# Nanobody recognition of a mixed polar and hydrophobic surface on a BrnT family toxin

A surface of exposed β-strands sets a binder two chemical tasks at once. It must cover hydrophobic side chains, and it must supply partners for the charged and backbone groups that lose their water in the process. The site considered here, on a BrnT family toxin from the Telluria group, posed this problem: aromatic residues and glutamates lay close together on its strands, bordered by loops and helices.

Target sequence: MTIYTWDEAKRKTNLRKHGLDFADAPEVLEDSRSYSTEDTRYHYSERRFLTVGFSQGKEVAVIYAEQQNGIRIISFRKASRIERRVLLGA

Starting nanobody (VHH) sequence: EVQLVESGGGLVQPGRSLTLSCAASGFTFIIYAMGWYRQAPGKQRELVAAILNARTIYADSVKGRFTISRDNAKNSIYLQMNSLRPEDTALYYCARGTDLFLEESYTYWGQGTQVTVSS

Backbone model:
């Protein structure tokens, strides 16, 4: 069983900025239609991953880190044009 | 510590079936791509099948005969091998990767389980 955590202040900021609640992100990560890859664009102090999938009929991206016993949600936003194309098979 | 433990290999006659299992531990299973690779004596290791979420890929030589599956509750992947042929004889490895399609992203490997298909 995967345990999901997040910073509550970041949850509130993300909801206001993007209209997406971290509480809905686990559904995206667990959806069989989603795709995932490691995010190596930056030198992070921890491994970070990107999952592109669906939330409430919209294409979205979730940024998260692996932690002991689970996953920490970092960001939840609309998918970019490129991310949507990979998700939809184009 | 990341561990990948394969099982289910054996000696079987051509045309028969086997199921391989790989039990994973030491990491958050659902994040990673998981794959089966095989290596026959004198040959390079080659992809057999890989899975991440609902996405699967297969080597052309096994399409229609082999099926990869994943059980996140048991932290396990499986390879159902039907219609086995002598050329499927190899040491079969379980591997963990960070990108389904990128071979170099598979950086953790099990010890392997031997499959031998012979009369």
């Amino acid at each position: 069983m995967t345990i999901y955590t997040w910073d509550e202040a970041k949850r509130k900021t993300n909801l206001r900025k993007h209209g997406l609640d971290f509480a809905d992100a686990p559904e995206v990560l667990e959806d069989s239609r989603s795709y995932s890859t490691e995010d190596t664009r930056y030198h992070y102090s921890e491994r970070r991953f990107l999952t592109v999938g669906f939330s409430q009929g919209k294409e979205v991206a979730v940024i998260y880190a692996e932690q002991q016993n689970g996953i920490r949600i970092i960001s939840f936003r609309k998918a970019s044009r490129i991310e949507r194309r990979v998700l939809l098979g184009a | 510590e990341v561990q990948l433990v394969e099982s289910g290999g054996g000696l079987v006659q051509p045309g028969r079936s086997l199921t391989l299992s790989c039990a994973a531990s030491g990491f958050t299973f659902i994040i990673y791509a998981m794959g089966w690779y095989r290596q026959a004596p004198g040959k390079q290791r080659e992809l057999v099948a890989a899975i991440l979420n609902a996405r699967t890929i297969y080597a052309d030589s096994v399409k229609g005969r082999f099926t990869i599956s994943r059980d996140n509750a048991k932290n396990s992947i499986y390879l159902q091998m039907n219609s086995l042929r002598p050329e499927d004889t190899a040491l079969y490895y379980c591997a963990r990767g960070t990108d389904l399609f990128l071979e170099e992203s598979y950086t953790y490997w099990g010890q392997g389980t031997q499959v031998t298909v012979s009369s």

Residues were numbered sequentially along each chain, without an antibody numbering scheme. All structures and binding effects, however plausible, were computed rather than measured. Each candidate was made from, and compared with, the best design up to that point, called the baseline.

## Polar and charged side chains of the binding loops

The first candidate changed tyrosine 32 to isoleucine in CDR1, where the tyrosine lay against the target's Phe49 and Glu66 and hydrogen-bonded to the latter. With this substitution, the prediction was far looser binding. No reliable pose emerged, but a shorter aliphatic side chain presumably could replace neither the ring nor its hydroxyl.

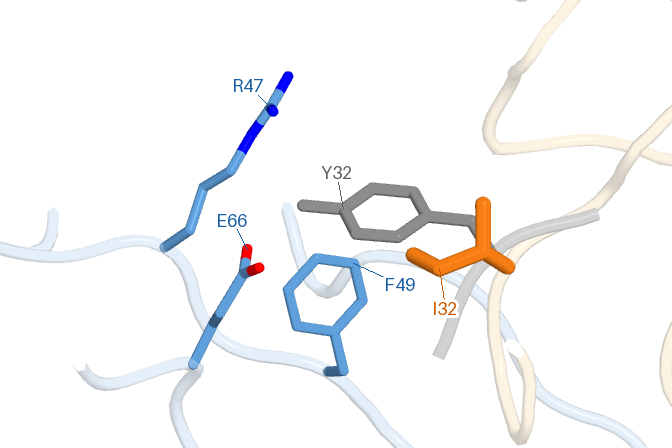
Tyrosine 32 to isoleucine, overlaid on the baseline pose, with the old side chain in gray, the new one in orange and the target's Arg47, Phe49 and Glu66 in blue. Throughout, dashed lines are the polar contacts of just the one model drawn; only those that persist from model to model count as bonds in the text.

In CDR2, arginine 55, which rested on the target's Tyr35, was changed to glutamate. Introducing the acid sharply lowered the predicted affinity and left the binder's placement uncertain. A short side chain ending in a carboxylate was probably a poor cover for the aromatic ring.

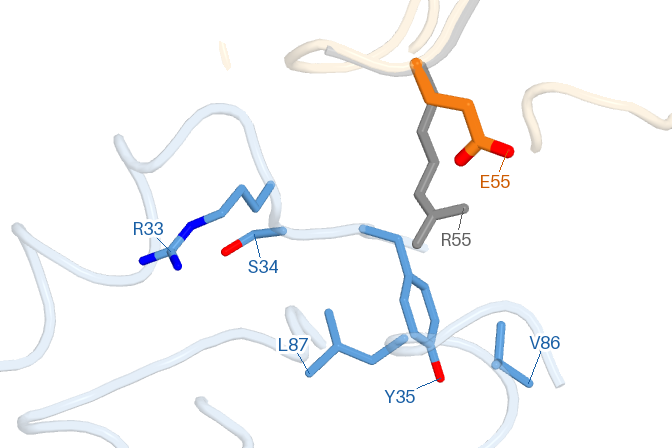
Arginine 55 to glutamate, overlaid on the baseline pose near the target's Arg33, Ser34 and Tyr35.

Arginine 96 to threonine, in CDR3, removed a positive charge that sat close to the target's Arg47. The prediction marked it a loser for binding by a wide margin, with no dependable structure. Relieving repulsion might have been expected to help, so the contacts did not explain this result.

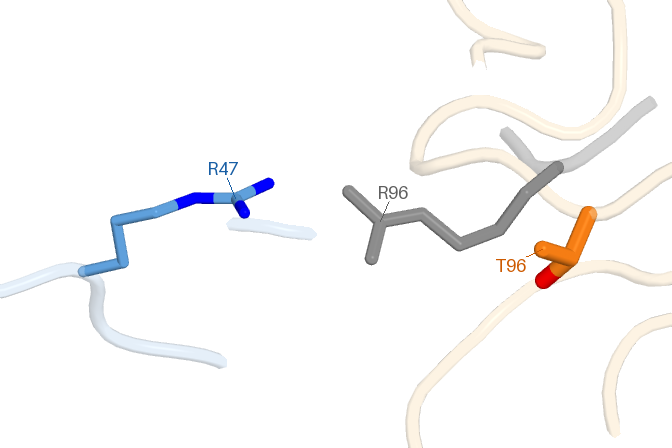
Arginine 96 to threonine, beside the target's Arg47.

The next candidate combined asparagine 53 to arginine in CDR2 with aspartate 99 to glycine in CDR3. The asparagine touched the target's Ser32 and hydrogen-bonded to its Ser34 backbone, while the aspartate bonded to its Thr37. The pair was predicted to be detrimental to binding. The geometry was unresolved, and the loss of either short polar side chain could have been responsible.

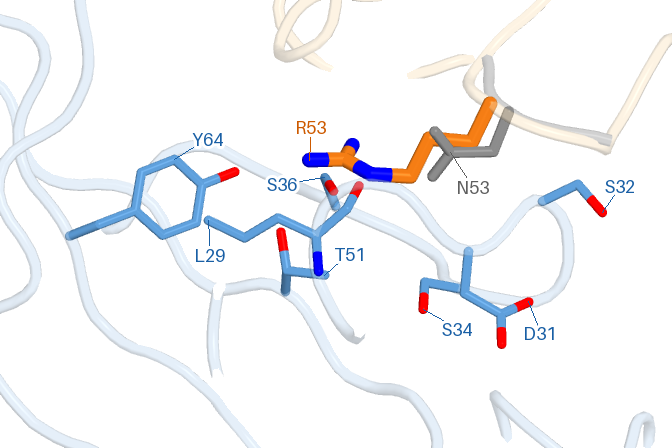
Asparagine 53 to arginine, overlaid on the baseline pose near the target's Asp31, Ser32 and Ser34.

Aspartate 99 to leucine then altered the partner of the target's Thr37 alone. This presumably made the binder far inferior to the baseline, and it could not be placed reliably. Leucine resembles aspartate in shape but cannot hydrogen-bond through its side chain, which suggested that the polar group mattered.

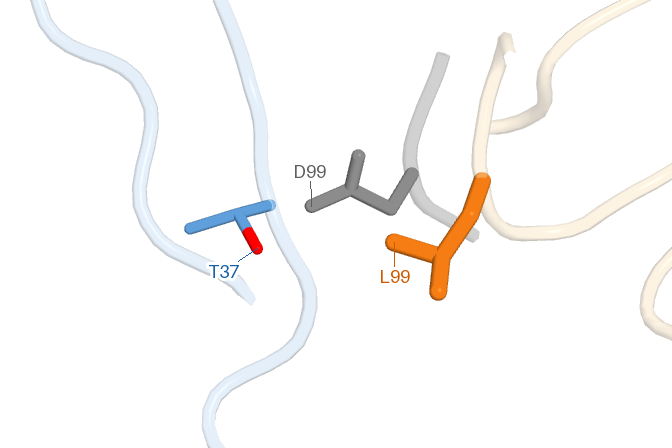
Aspartate 99 to leucine, beside the target's Thr37.

## CDR1 and its neighbouring loops

Isoleucine 31 of CDR1, nestled among the target's Phe49, Tyr64, Glu66 and Ile71, was changed to threonine. Much looser binding followed in the prediction. Although no trustworthy pose was available, a smaller, polar residue probably filled this largely hydrophobic patch poorly.

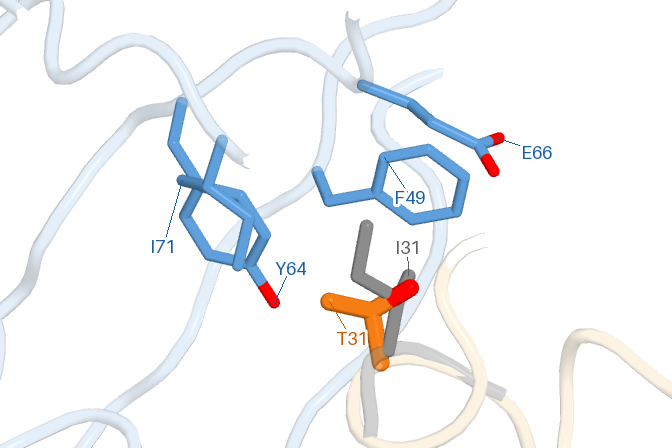
Isoleucine 31 to threonine, overlaid on the baseline pose among the target's Phe49, Tyr64, Glu66 and Ile71.

Threonine 28 to serine in CDR1 was paired with leucine 52 to threonine in CDR2. The original threonine contacted the target's Glu66, Gly70 and Ile71, hydrogen-bonding to Glu66 and the Gly70 backbone, and the leucine lay on the target's Ser36. Together the substitutions greatly reduced the computed affinity and left the complex ill-defined. Both trimmed nonpolar surface, a plausible cost that could not be assigned to either one.

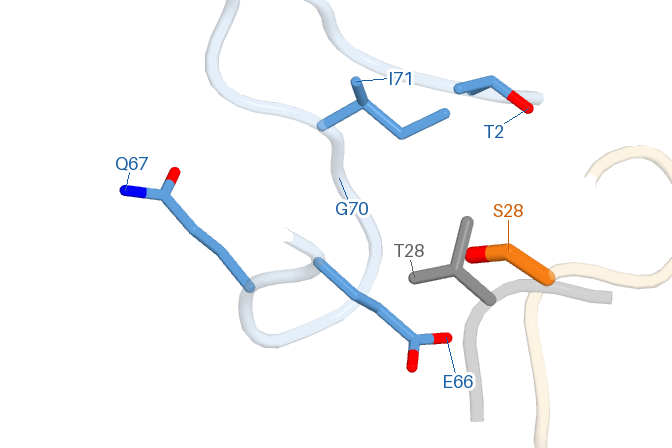
Threonine 28 to serine, near the target's Glu66, Gly70 and Ile71.

Another candidate joined arginine 55 to lysine, beside the target's Tyr35, with arginine 96 to glutamate, near its Arg47. It was judged a heavy loser in predicted binding. No convincing pose supported the salt bridge that the glutamate might have offered. The effects were inseparable, though the result agreed with the earlier cost of replacing the binder's Arg96.

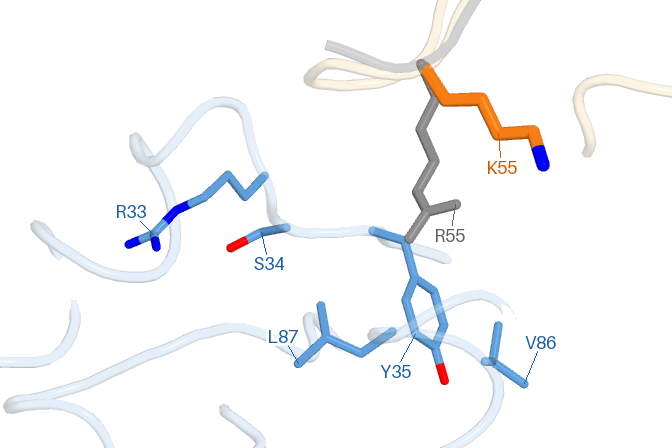
Arginine 55 to lysine, overlaid on the baseline pose near the target's Arg33, Ser34 and Tyr35.

Tyrosine 32 to phenylalanine was made alongside threonine 98 to serine in CDR3. The tyrosine hydrogen-bonded to the target's Glu66, and the threonine's backbone paired with that of the target's Glu38. The combination was predicted to be highly detrimental, and its binding mode was unclear. The missing phenolic hydroxyl, the loss of threonine's strand-favoring branch, or both may have accounted for this.

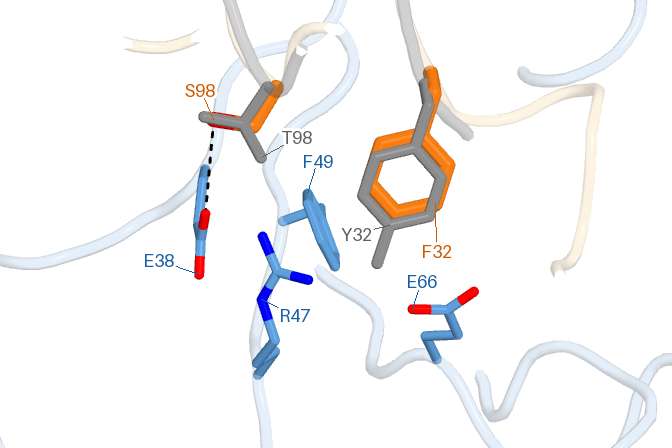
Tyrosine 32 to phenylalanine and threonine 98 to serine, with the target's Glu38, Arg47, Phe49 and Glu66.

Isoleucine 30 of CDR1, which touched the target's Thr2 and Ile71, was changed to phenylalanine. In predicted binding this candidate was far superior to the starting design, and it became the baseline. The ring kept those neighbours and reached the target's helical Leu29 and Glu30, probably filling space that isoleucine had left open.

Contacts also shifted elsewhere. The binder's Leu52 met the target's Tyr35, while its Thr98 and Asp99 gained hydrogen bonds to the target's Glu38 and Tyr35, respectively. In exchange, the binder's Thr28 lost contact with the target's Gly70, as did its Ile31 with the target's Ile71.

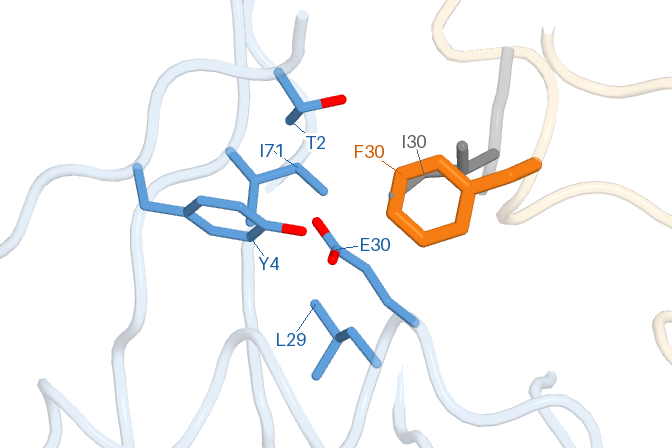
Isoleucine 30 to phenylalanine, among the target's Thr2, Tyr4, Leu29, Glu30 and Ile71.

On this baseline, tyrosine 32 to asparagine was combined with asparagine 53 to serine. The tyrosine lay against the target's Arg47, Phe49 and Glu66, still bonding to the glutamate, and the asparagine met the target's Ser32 and Ser34 backbone. The modelled result was far looser binding, without a settled pose. Both replacements could form hydrogen bonds, but either may have been too short to reach its partner.

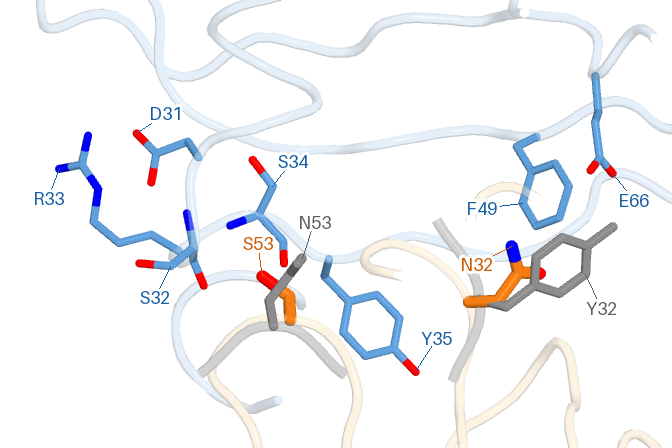
Tyrosine 32 to asparagine and asparagine 53 to serine, overlaid on the baseline pose with the target's Ser32, Ser34, Phe49 and Glu66.

## The surface around the target's Tyr35

Phenylalanine 101 of CDR3, which leaned on the target's Tyr35, was changed to tyrosine. Introducing the hydroxyl kept the predicted affinity about the same, and the baseline was retained. The new ring made the same contact, so the hydroxyl apparently added little.

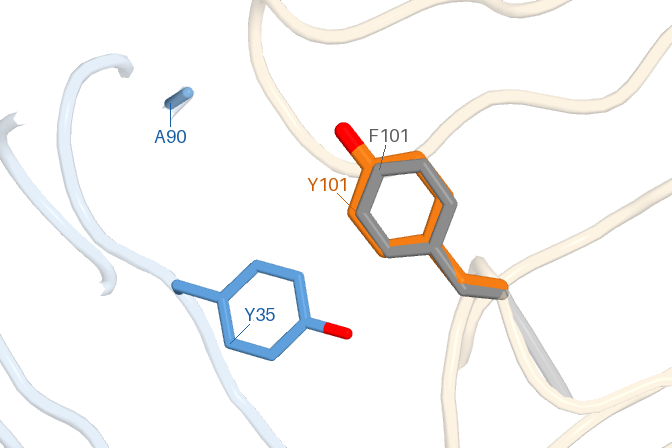
Phenylalanine 101 to tyrosine, with the target's Tyr35 and Ala90.

Leucine 52 to isoleucine reshaped a side chain that covered the target's Tyr35 and Ser36. The computation made it a decisive loser for binding. Isoleucine kept both neighbours, but the binder's Arg55 exchanged its hydrogen bonds to the target's Arg33 and Ser34 backbone for bonding to the Val86 backbone. The binder's Thr98 backbone also gained a bond to the target's Thr37. Branching nearer the main chain may have disturbed CDR2, although these shifts did not clearly explain so large a loss.

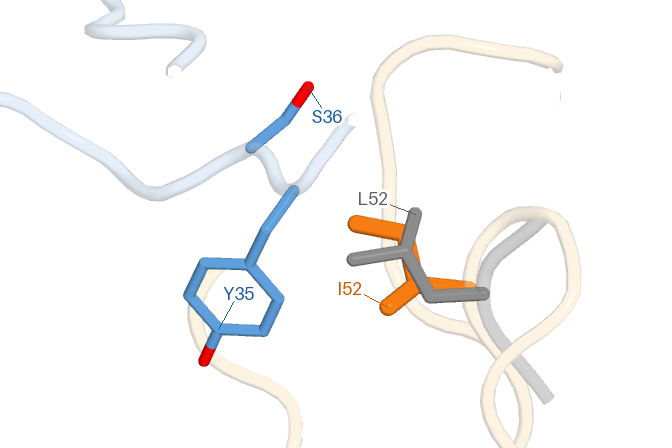
Leucine 52 to isoleucine, against the target's Tyr35 and Ser36.

Arginine 55 to lysine was then made alone. In this baseline the arginine bonded to the target's backbone at Arg33 and Ser34 and lay against its Tyr35 and Ala90. The substitution was predicted to be detrimental to binding. Lysine retained only the Tyr35 contact, suggesting that positive charge was insufficient here.

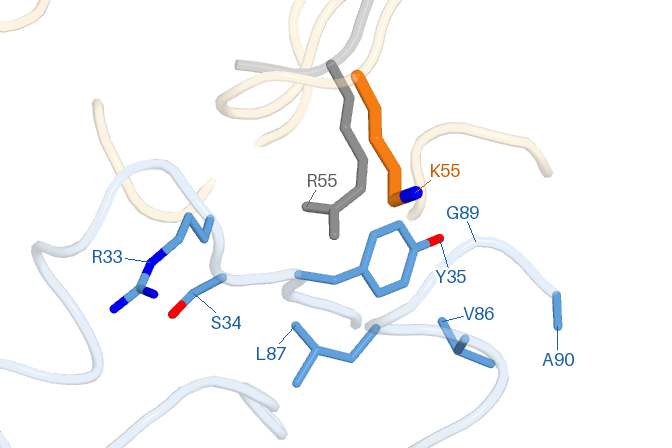
Arginine 55 to lysine, with the target's Arg33, Ser34, Tyr35 and Ala90.

Arginine 55 to phenylalanine replaced the same side chain, with the same contacts. This presumably made the binder superior to the baseline, and it was carried forward. The ring gave up the backbone hydrogen bonds but settled against the target's Tyr35, Gly89 and Ala90, while the binder's Asn53 gained a bond to the target's Ser34 side chain. The position seemed to reward a broad, flat group, which arginine and phenylalanine supplied better than lysine or glutamate.

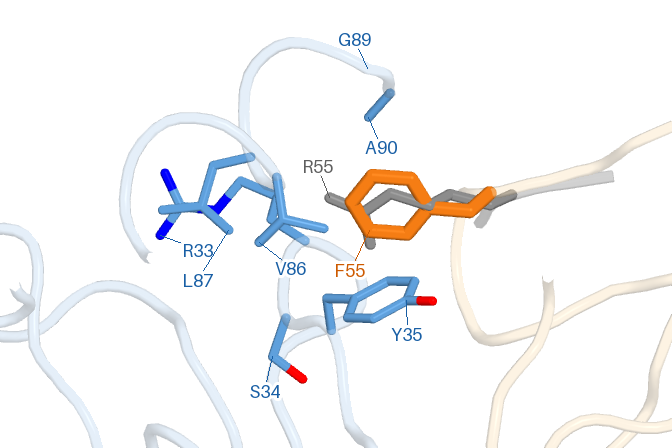
Arginine 55 to phenylalanine, with the target's Tyr35, Leu87, Gly89 and Ala90.

## The strand contacts at the target's Glu38 and Glu66

Threonine 98 to leucine was combined with aspartate 99 to asparagine. The threonine now bonded to the target's Glu38 through both backbone and side chain and touched its Phe49, while the aspartate bonded to the target's Tyr35 and Thr37. With both substitutions, far looser binding was predicted, and no credible pose remained. Losing the hydroxyl or weakening the acceptor could each have disrupted this polar network.

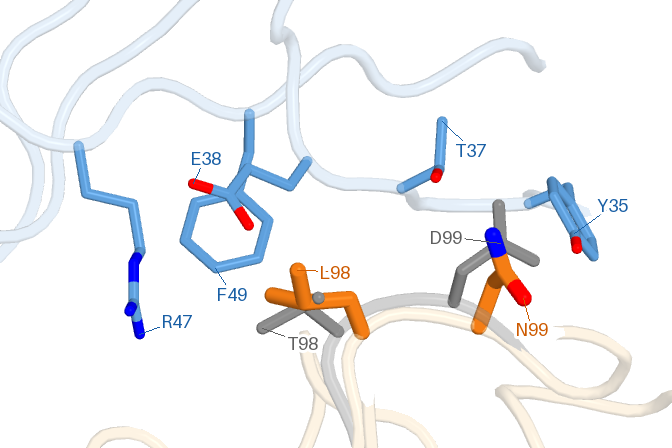
Threonine 98 to leucine and aspartate 99 to asparagine, overlaid on the baseline pose with the target's Tyr35, Thr37, Glu38 and Phe49.

Threonine 28 to isoleucine was paired with phenylalanine 101 to tyrosine. The threonine by now touched and hydrogen-bonded to only the target's Glu66, and the phenylalanine rested on its Tyr35. Introducing the pair raised the predicted affinity, and both were kept. The binder's Ile28 lost the side-chain hydrogen bond but preserved its backbone bond and packing with Glu66, and it reached the target's Gly70 and Ile71. The binder's Tyr101 stayed on Tyr35. Because that substitution had been neutral alone, albeit on an earlier baseline, the added packing at position 28 was the likelier cause.

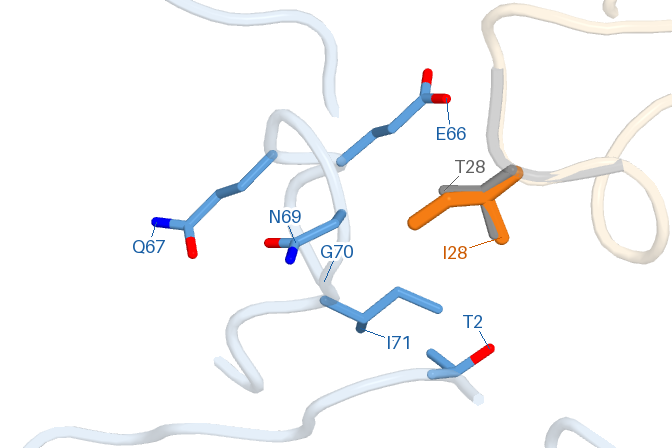
Threonine 28 to isoleucine, with the target's Glu66, Gly70 and Ile71.

## The interface as a whole

This last candidate was the best overall. It carried Ile28, Phe30, Phe55 and Tyr101, and was predicted to bind far better than the starting design, through a confidently modelled interface.

Final sequence: EVQLVESGGGLVQPGRSLTLSCAASGFIFFIYAMGWYRQAPGKQRELVAAILNAFTIYADSVKGRFTISRDNAKNSIYLQMNSLRPEDTALYYCARGTDLYLEESYTYWGQGTQVTVSS

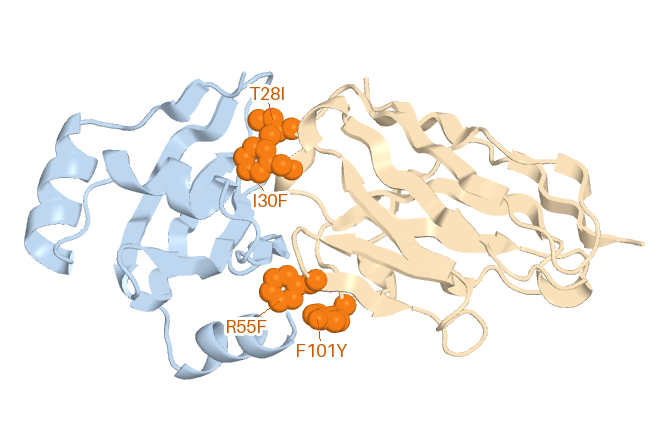
The final complex, with the target in pale blue, the binder in pale orange and the side chains that differ from the start as orange spheres.

The predictions favored ample hydrophobic packing around a preserved set of polar contacts. In CDR1 this meant isoleucine at 28 against the target's Gly70 and Ile71, phenylalanine at 30 reaching its Leu29 and Glu30, isoleucine at 31 on its Phe49 and Tyr64, and tyrosine at 32 bonding to its Glu66. In CDR2 they favored leucine at 52, asparagine at 53 for the target's Ser34, and a flat aromatic side chain at 55 against its Tyr35, Leu87, Gly89 and Ala90. In CDR3 they favored threonine at 98 and aspartate at 99 as partners for the target's Tyr35, Thr37 and Glu38, and accepted either phenylalanine or tyrosine at 101.

The predictions disfavored a small polar residue at binder position 31, loss of the tyrosine at 32, β-branching at 52, lysine or glutamate at 55 and a nonpolar residue at 99. They also disfavored replacing the binder's Arg96, despite the like charge nearby. The preferences at 53 and 98 were less certain, since those positions changed only alongside others.